# Interface mutations in a minibinder against the UPF0102 protein QJU93_02380

## The starting design and its site

The starting design was a helical minibinder of 65 residues that lay with its third helix against the UPF0102 protein QJU93_02380 from Pasteurellaceae. All structures and outcomes described here were computed, and none was measured in an experiment.

Target sequence: MRKQGTVFEDKARIFLEENGLELVATNQTFKCGELDLVMKQGSTTVFVEVRQRKNANFGSAVESIGYTKQKKWLAAANLWLAQQGLSLDNADCRFDVVAFEGQNDPIWIQNFLD

Starting binder sequence: DREELARLKARAAEILAEFGDLIDDETRARMREKARRLSDGPTPEGLIRFVHALRRARVRALAAQ

Here is the predicted structure of the unmutated complex.
């Protein structure tokens, strides 16, 4: 049974698949952090953070992801890559955000950590 | 936390020394500007992002060989 929070993760997955990405894994949980979606675009692994806001007052769902979250996100990605025999130093990967604001189509920020 | 940031700075320097000339001119200019802005007001968030940007640029440069 899927958790309630995965509704937006499912929406993000479908949106990304419509844009040519392929699903690799969901809801990867480690002690150090979590990965919402792991996708693939060609040979590139795409780690996707899914975010939601009720409305866009004074800011967006893509407001700065803080130091703690970025550290955990990178650490979780590195552990996931280690299961593939890779690391952040040698893997072809990137970090994207998919954000939902109200009823509109999602906002997709590619290479958010670049 | 402070030791981690020092390690990240050292890693950035290693990448630049090893592959700085292999990175295309546009990417190099972007990395220099990021480094310049970071030197004015370094933050842990900015440094983590800078190291990641360098790692990614290195992987792409090696793949272009």
């Amino acid at each position: 049974m899927r958790k309630q929070g995965t509704v937006f993760e499912d929406k993000a997955r479908i949106f990304l698949e419509e844009n040519g990405l392929e699903l690799v894994a969901t809801n990867q949980t480690f002690k150090c952090g979590e990965l919402d979606l792991v996708m693939k675009q060609g040979s590139t692994t795409v780690f996707v953070e899914v975010r939601q806001r009720k409305n866009a007052n004074f800011g967006s769902a893509v407001e700065s992801i803080g130091y703690t979250k970025q550290k955990k996100w990178l650490a979780a990605a590195n552990l996931w890559l280690a299961q593939q025999g890779l690391s952040l130093d040698n893997a072809d990967c990137r970090f994207d955000v998919v954000a939902f604001e109200g009823q509109n189509d999602p906002i997709w920020i590619q290479n958010f950590l670049d | 936390d402070r030791e981690e940031l020092a390690r990240l700075k050292a890693r950035a320097a290693e990448i630049l020394a090893e592959f700085g000339d292999l990175i295309d001119d546009e990417t190099r200019a972007r990395m220099r500007e990021k480094a310049r802005r970071l030197s004015d007001g370094p933050t842990p968030e900015g440094l983590i992002r800078f190291v990641h940007a360098l790692r990614r640029a290195r992987v792409r440069a090696l793949a272009a060989q």

At the beginning of helix 3, binder residues Pro44, Glu45 and Ile48 met a target helix bearing Tyr67, Gln70 and Lys71. In the middle, binder residues Arg49, His52 and Arg56 reached the target's C-terminal stretch, Asn111 to Asp114, and the nearby Cys93 and Phe95. Further along, the binder's Arg55, Arg58 and Val59 engaged an acidic target loop containing Asp89, Asn90 and Asp92.

The other helices contributed polar contacts. In helix 1, Glu4 and Arg11 formed salt bridges with target Lys71 and Asp89, respectively, while Lys34 in helix 2 hydrogen-bonded to the backbone of target Asp114. Each mutant was built on and compared with the best design so far, called the template. All mutations were in the binder.

## The target helix and the margins of the site

Arg11Ala combined with Glu45Gln gave a poorer predicted binder than the starting design. Arg11 had paired with target Asp89, and Glu45 had rested against target Tyr67 and Gln70, hydrogen-bonding to the latter. Alanine cannot form a salt bridge, whereas glutamine keeps the approximate shape of glutamate without its charge. The mutant could not be placed reliably on the target, and either change could have been responsible.

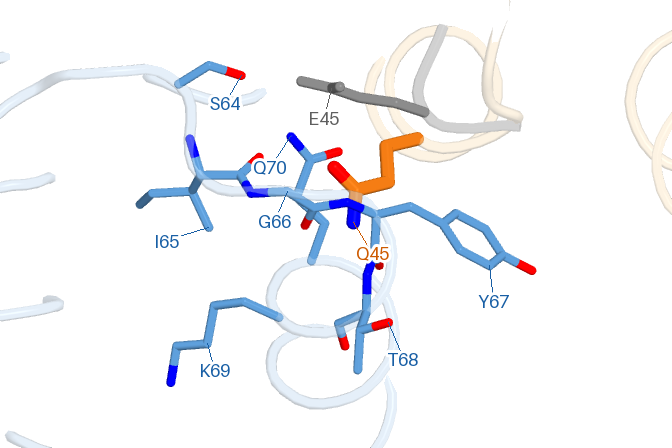
Glu45Gln laid onto the template's pose beside target Tyr67 and Gln70, with the old side chain in gray, the new one in orange and target residues in blue. Each close-up shows one of several predicted models, with close polar atoms joined by dashes; the text goes by what most predictions agree on, which may be fewer bonds.

With Ile48Phe, computed binding went up. Isoleucine at this helix 3 position had touched target Tyr67 and Lys71, and the phenyl ring extended that contact to Gln70 and Leu74. The neighbouring binder residue Arg49 gave up its packing against target Gln70 but gained a hydrogen bond to the backbone of Leu113. The larger nonpolar side chain probably covered this face of the target helix more completely. This mutant became the template.

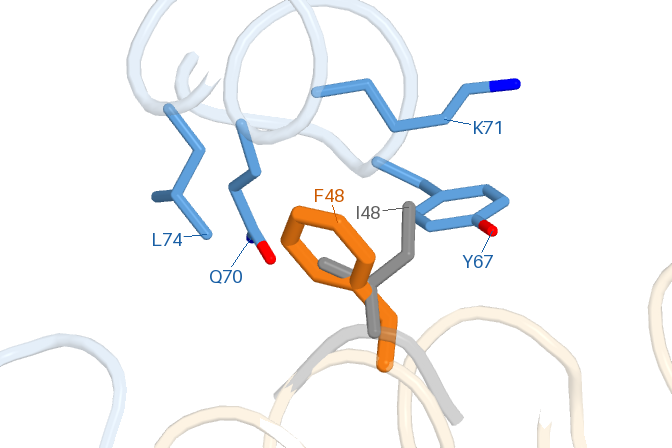
Ile48Phe among target Tyr67, Gln70, Lys71 and Leu74.

Ala63Arg, near the end of helix 3, left predicted binding essentially unchanged. Alanine had made no consistent contact, while arginine reached target Asp92. Despite their opposite charges, the side chains touched without forming a salt bridge, and such a peripheral contact may have been worth little. The mutation was not retained.

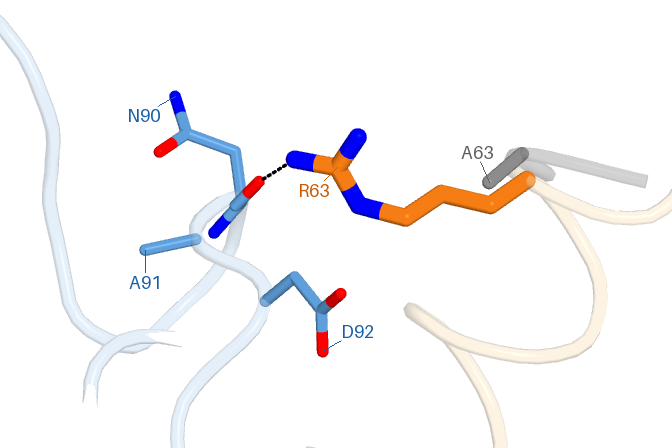
Ala63Arg beside target loop residues Asn90, Ala91 and Asp92.

The mutant carrying Arg11His and Phe48Met scored below the template. No dependable pose emerged, so only the old contacts could guide interpretation. Histidine, shorter than arginine and mostly neutral, was unlikely to preserve the salt bridge to target Asp89. Methionine put a flexible chain where a rigid ring had lain along the target helix. The effects of these mutations could not be separated.

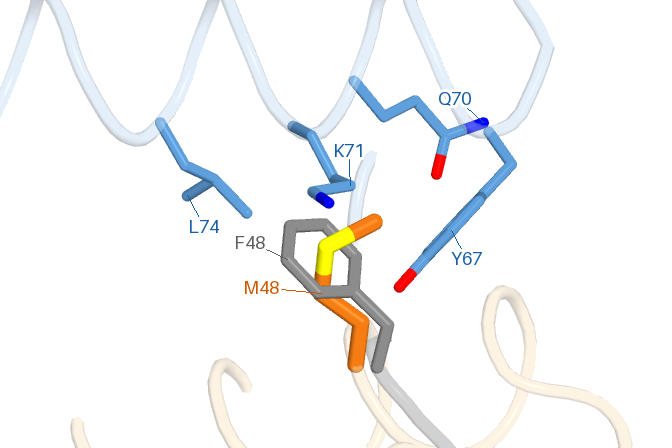
Phe48Met facing target Tyr67, Gln70, Lys71 and Leu74.

Lys34Tyr together with Phe48Tyr produced a large predicted loss. The former replaced the helix 2 lysine that bonded to the backbone of target Asp114, and the latter added a hydroxyl to the ring near target Leu74. Burying a hydroxyl without a partner is costly, but this explanation remained tentative because the mutant's placement was uncertain and neither mutation was tested alone.

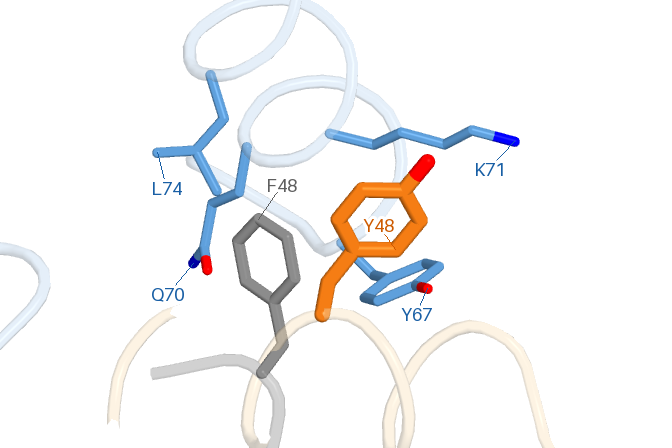
Phe48Tyr with Tyr67, Gln70, Lys71 and Leu74 of the target helix.

On its own, Glu45Trp was expected to reduce affinity sharply. Glutamate had combined packing on target Tyr67 and Gln70 with a hydrogen bond to Gln70, whereas the tryptophan mutant yielded no convincing complex. A bulky indole may have been hard to accommodate at the start of helix 3, and it could not accept hydrogen bonds as the carboxylate did.

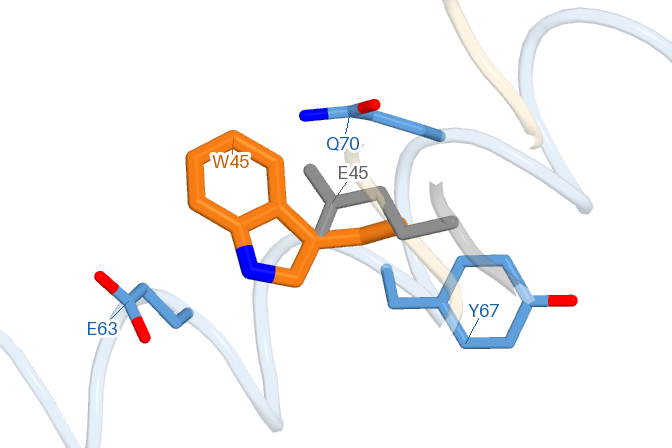
Glu45Trp near target Glu63, Tyr67 and Gln70.

## The target's C-terminal stretch and acidic loop

Computed binding fell steeply when Glu45Ser was paired with Arg49Leu. In the template, Arg49 lay against target Leu113 and hydrogen-bonded to the backbone of Phe112 and Leu113. A leucine side chain could offer packing but no such bonds, and serine was perhaps too short to reach target Gln70. The new contacts could not be established with confidence.

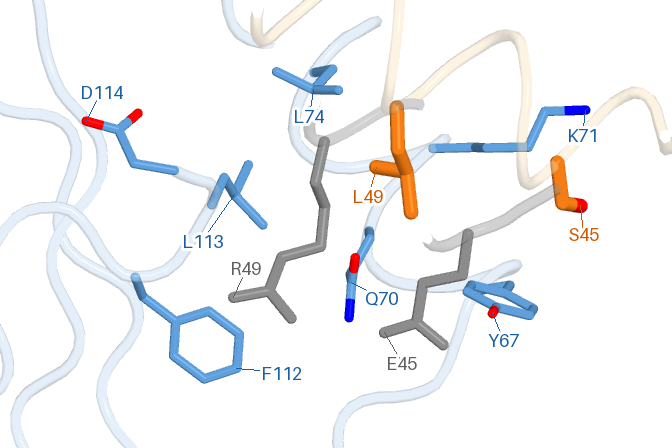
Arg49Leu and Glu45Ser, with target residues including Tyr67, Gln70, Phe112 and Leu113.

Arg49Asn alone also scored far below the template, showing that a change at this position was enough for a large predicted loss. Its binding mode was unresolved. Asparagine can donate hydrogen bonds, but it probably lacked the reach and charge with which arginine engaged the backbone of target Phe112 and Leu113.

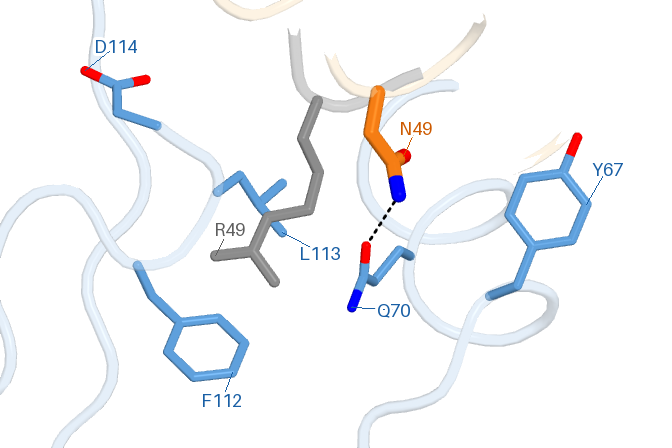
Arg49Asn shown with target Tyr67, Gln70 and Phe112 to Asp114.

Val59Arg made a much poorer predicted binder. Late in helix 3, valine had nestled against target Asn90 and Asp92. Although a positive charge might seem suited to this acidic loop, the arginine mutant had no reliable pose. The close fit of a compact side chain may have mattered more here than complementary charge.

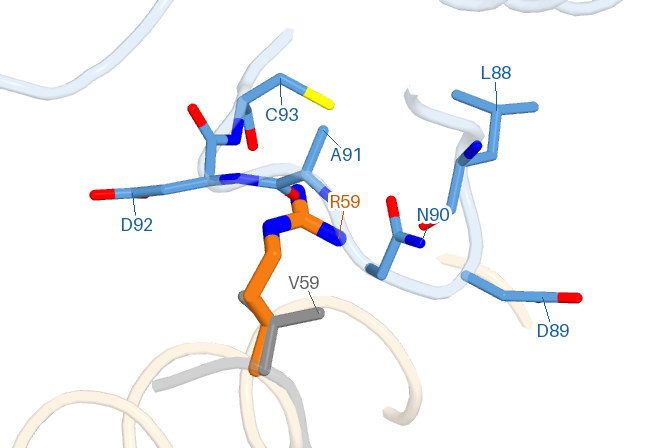
Val59Arg laid onto the template's pose, beside target residues Leu88 to Cys93.

A large predicted loss followed from Arg56Asp. In this template, Arg56 lay along target Arg94 and formed a salt bridge with Asp114. Aspartate shortened the side chain and reversed its charge, plausibly turning attraction to the target's acidic end into repulsion. No trustworthy complex was available to confirm this, and the template still carried only Ile48Phe.

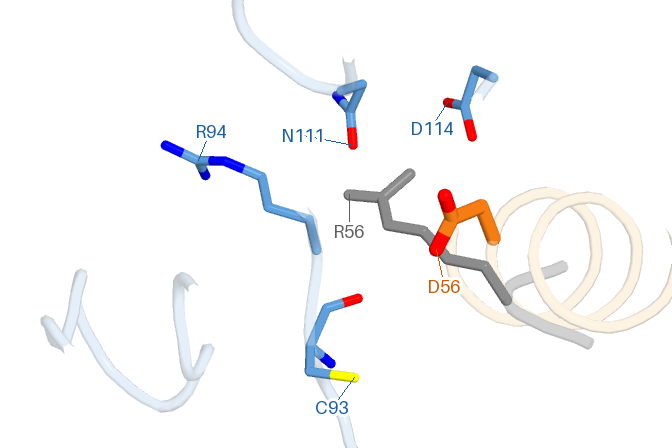
Arg56Asp with target Cys93, Arg94, Asn111 and Asp114.

Ala53Phe, in the middle of helix 3, was expected to enhance affinity. Alanine had only grazed target Asp114, whereas phenylalanine packed against it. Elsewhere, binder Glu4 lost its bonds to target Tyr67 and Lys71, and binder Arg11 lost its salt bridge to Asp89. The added surface against the target's last residue apparently outweighed these losses from helix 1, and Phe53 was carried forward.

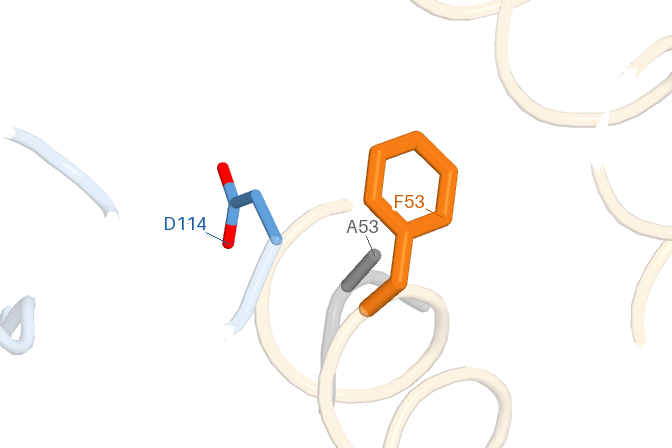
Ala53Phe next to target Asp114.

## The ends and centre of the binding helix

The combination of Leu5Tyr and Pro44Glu scored above the template. Position 5, in helix 1, had no lasting target contact before or after. At the start of helix 3, Glu44 kept the packing that proline had made on target Tyr67 and added a hydrogen bond to it, which a proline side chain cannot form.

Other contacts shifted as well. Binder Arg11 regained target Asp89, Arg49 bonded to the backbone of target Leu113, and Val59 reached target Ala91, while Glu45 and Arg55 lost packing on target Gln70 and Asp89, respectively. The new bond to Tyr67 was a plausible source of the gain, although an indirect effect of Tyr5 could not be excluded. Both mutations entered the template.

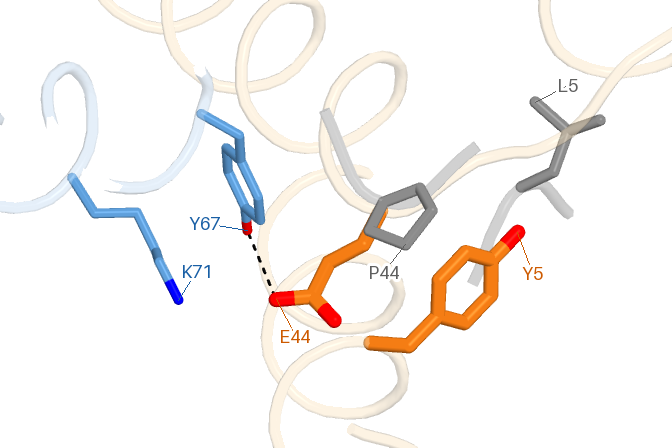
Pro44Glu and Leu5Tyr, shown with target Tyr67 and Lys71.

His52Trp scored about level with the template and was set aside. Histidine, at the centre of helix 3, had contacted target Phe95 and Leu113. Tryptophan kept those partners, added Leu74, Leu88 and Cys93, and hydrogen-bonded to Asp114. However, binder Arg55 no longer touched target Leu88, nor Val59 target Ala91. The cost of accommodating the larger ring may have cancelled the benefit of its wider contact.

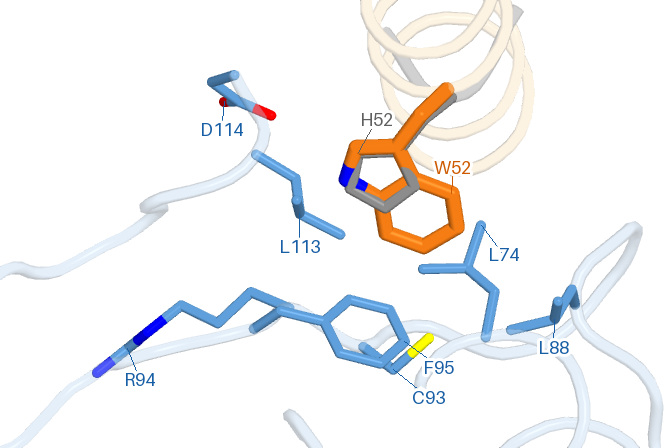
His52Trp among target residues including Leu74, Leu88, Phe95, Leu113 and Asp114.

Glu44Pro, a reversion, together with Val59His sent computed binding far down. Proline still lay against target Tyr67 but lacked the hydrogen bond. Histidine touched only Asp92 of the target loop, where valine had also met Asn90 and Ala91. Renewed contacts from binder Glu4 to target Tyr67 and Lys71 did not compensate. Like Val59Arg, the result suggested that position 59 suited a small side chain, though the reversion may have shared responsibility.

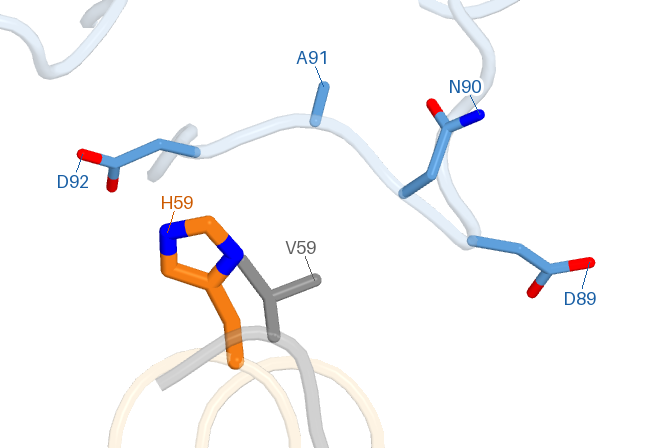
Val59His beside target residues Asp89 to Asp92.

The Arg56Tyr mutant was a far poorer predicted binder. Arginine had hydrogen-bonded to target Asn111 and the backbone of Cys93, and had formed a salt bridge with Asp114. The mutant adopted a different pose, in which tyrosine lay among target Phe58, Gly59, Val62, Ile107 and Ile109 and bonded to Glu101. These contacts belonged to another surface, suggesting that a neutral ring could not sustain the polar network at the original site.

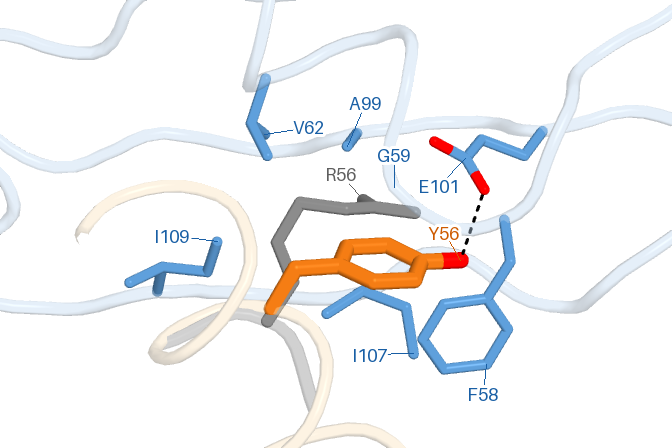
Arg56Tyr with the old binder laid onto the new pose, near target Phe58, Val62, Glu101, Ile107 and Ile109.

Combining Phe48Met with Arg56Asp brought a large predicted loss. The mutant lacked both the ring against the target helix and the arginine linking target Cys93, Asn111 and Asp114, and its position on the target was uncertain. Because Arg56Asp alone had been very damaging in an earlier template, this result said little about methionine itself.

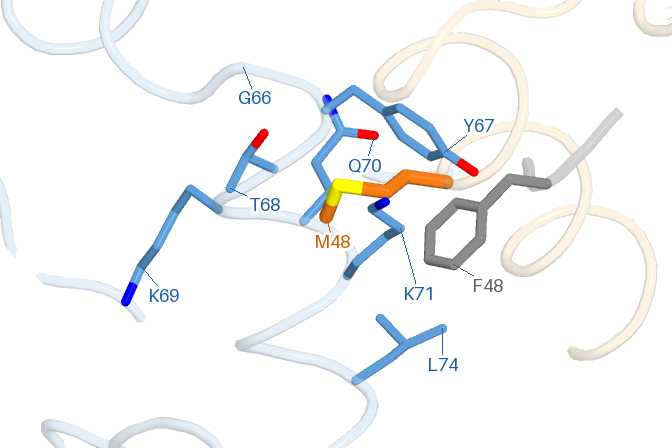
Phe48Met laid onto the template's pose, alongside target Gly66 to Lys71 and Leu74.

Phe19Ile with His52Val yielded a better predicted binder, and both mutations were kept. Neither residue at position 19, in helix 1, made a persistent target contact. Val52 retained target Leu113 and exchanged Phe95 for Leu74. A small aliphatic side chain may have suited these leucines better than the polar histidine did.

The contacts explained this result only partly. Binder Arg49 and Arg56 lost their hydrogen bonds to the backbone of target Leu113 and Cys93, respectively, and Arg56 came close to the similarly charged target Arg94. Ile19 might also have contributed through the binder's own fold.

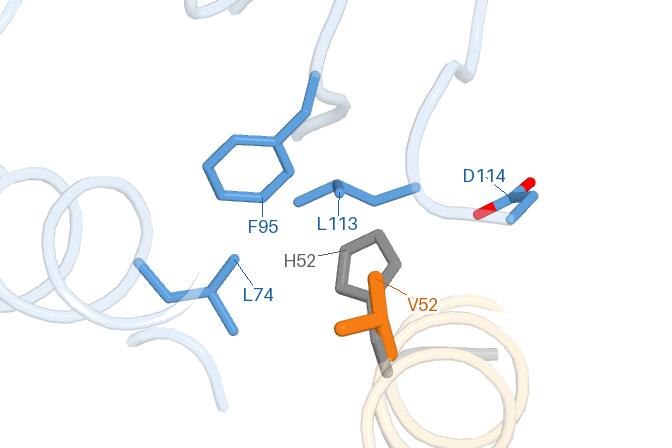
His52Val with target Leu74, Phe95, Leu113 and Asp114.

With Arg56Ser, computed binding went down. Arginine had packed along target Arg94 and hydrogen-bonded to Asn111, whereas serine made only glancing contact with Cys93 and Asp114. Any relief from separating the positive charges seemed insufficient to repay the lost packing and hydrogen bond, and Arg56 stayed.

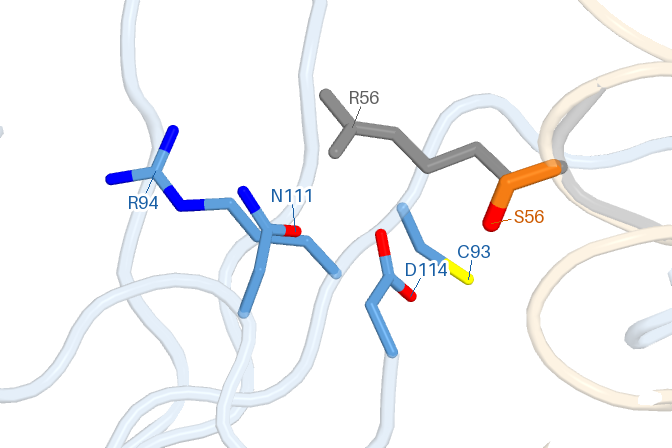
Arg56Ser near target Cys93, Arg94, Asn111 and Asp114.

## The interface as a whole

The best design was the template carrying Leu5Tyr, Phe19Ile, Pro44Glu, Ile48Phe, His52Val and Ala53Phe. It was a far better predicted binder than the starting design, and its interface was modelled with confidence.

Final binder sequence: DREEYARLKARAAEILAEIGDLIDDETRARMREKARRLSDGPTEEGLFRFVVFLRRARVRALAAQ

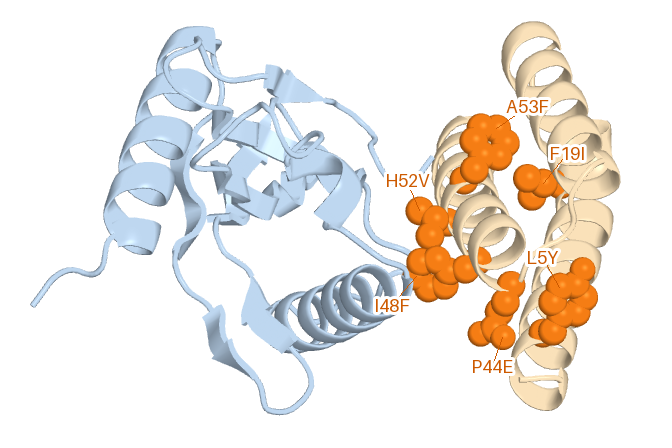
The whole final complex, with the target in pale blue, the binder in pale orange and side chains that differ from the start as orange spheres.

The predictions favoured a binding helix with nonpolar packing at its centre and polar contacts around it. The best-supported gains, each isolated by a single mutation, were phenylalanine at binder position 48, against the target helix, and at 53, against target Asp114. Valine at 52, touching target Leu74 and Leu113, and glutamate at 44, bonded to target Tyr67, were favoured only as members of pairs. Glutamate remained the preferred residue at 45 beside target Gln70, as did a compact valine at 59 against the acidic loop.

Long, basic side chains supplied much of the remainder. Arginine was favoured at 49, for the backbone of target Phe112, and at 56, for target Asn111 and its neighbours. Binder Arg11, Arg55 and Arg58 converged on target Asp89, while binder Arg30 and Lys34 held Asp114, although none of these was tested alone.

The predictions argued against shortening or neutralising the arginines at 49 and 56, reversing the charge at 56, and placing bulky residues at 45 or 59. Methionine and tyrosine at 48 appeared only in poorer double mutants, which made them less certain liabilities. Extra contact was not sufficient in itself, since tryptophan at 52 and arginine at 63 both touched more of the target without raising predicted affinity.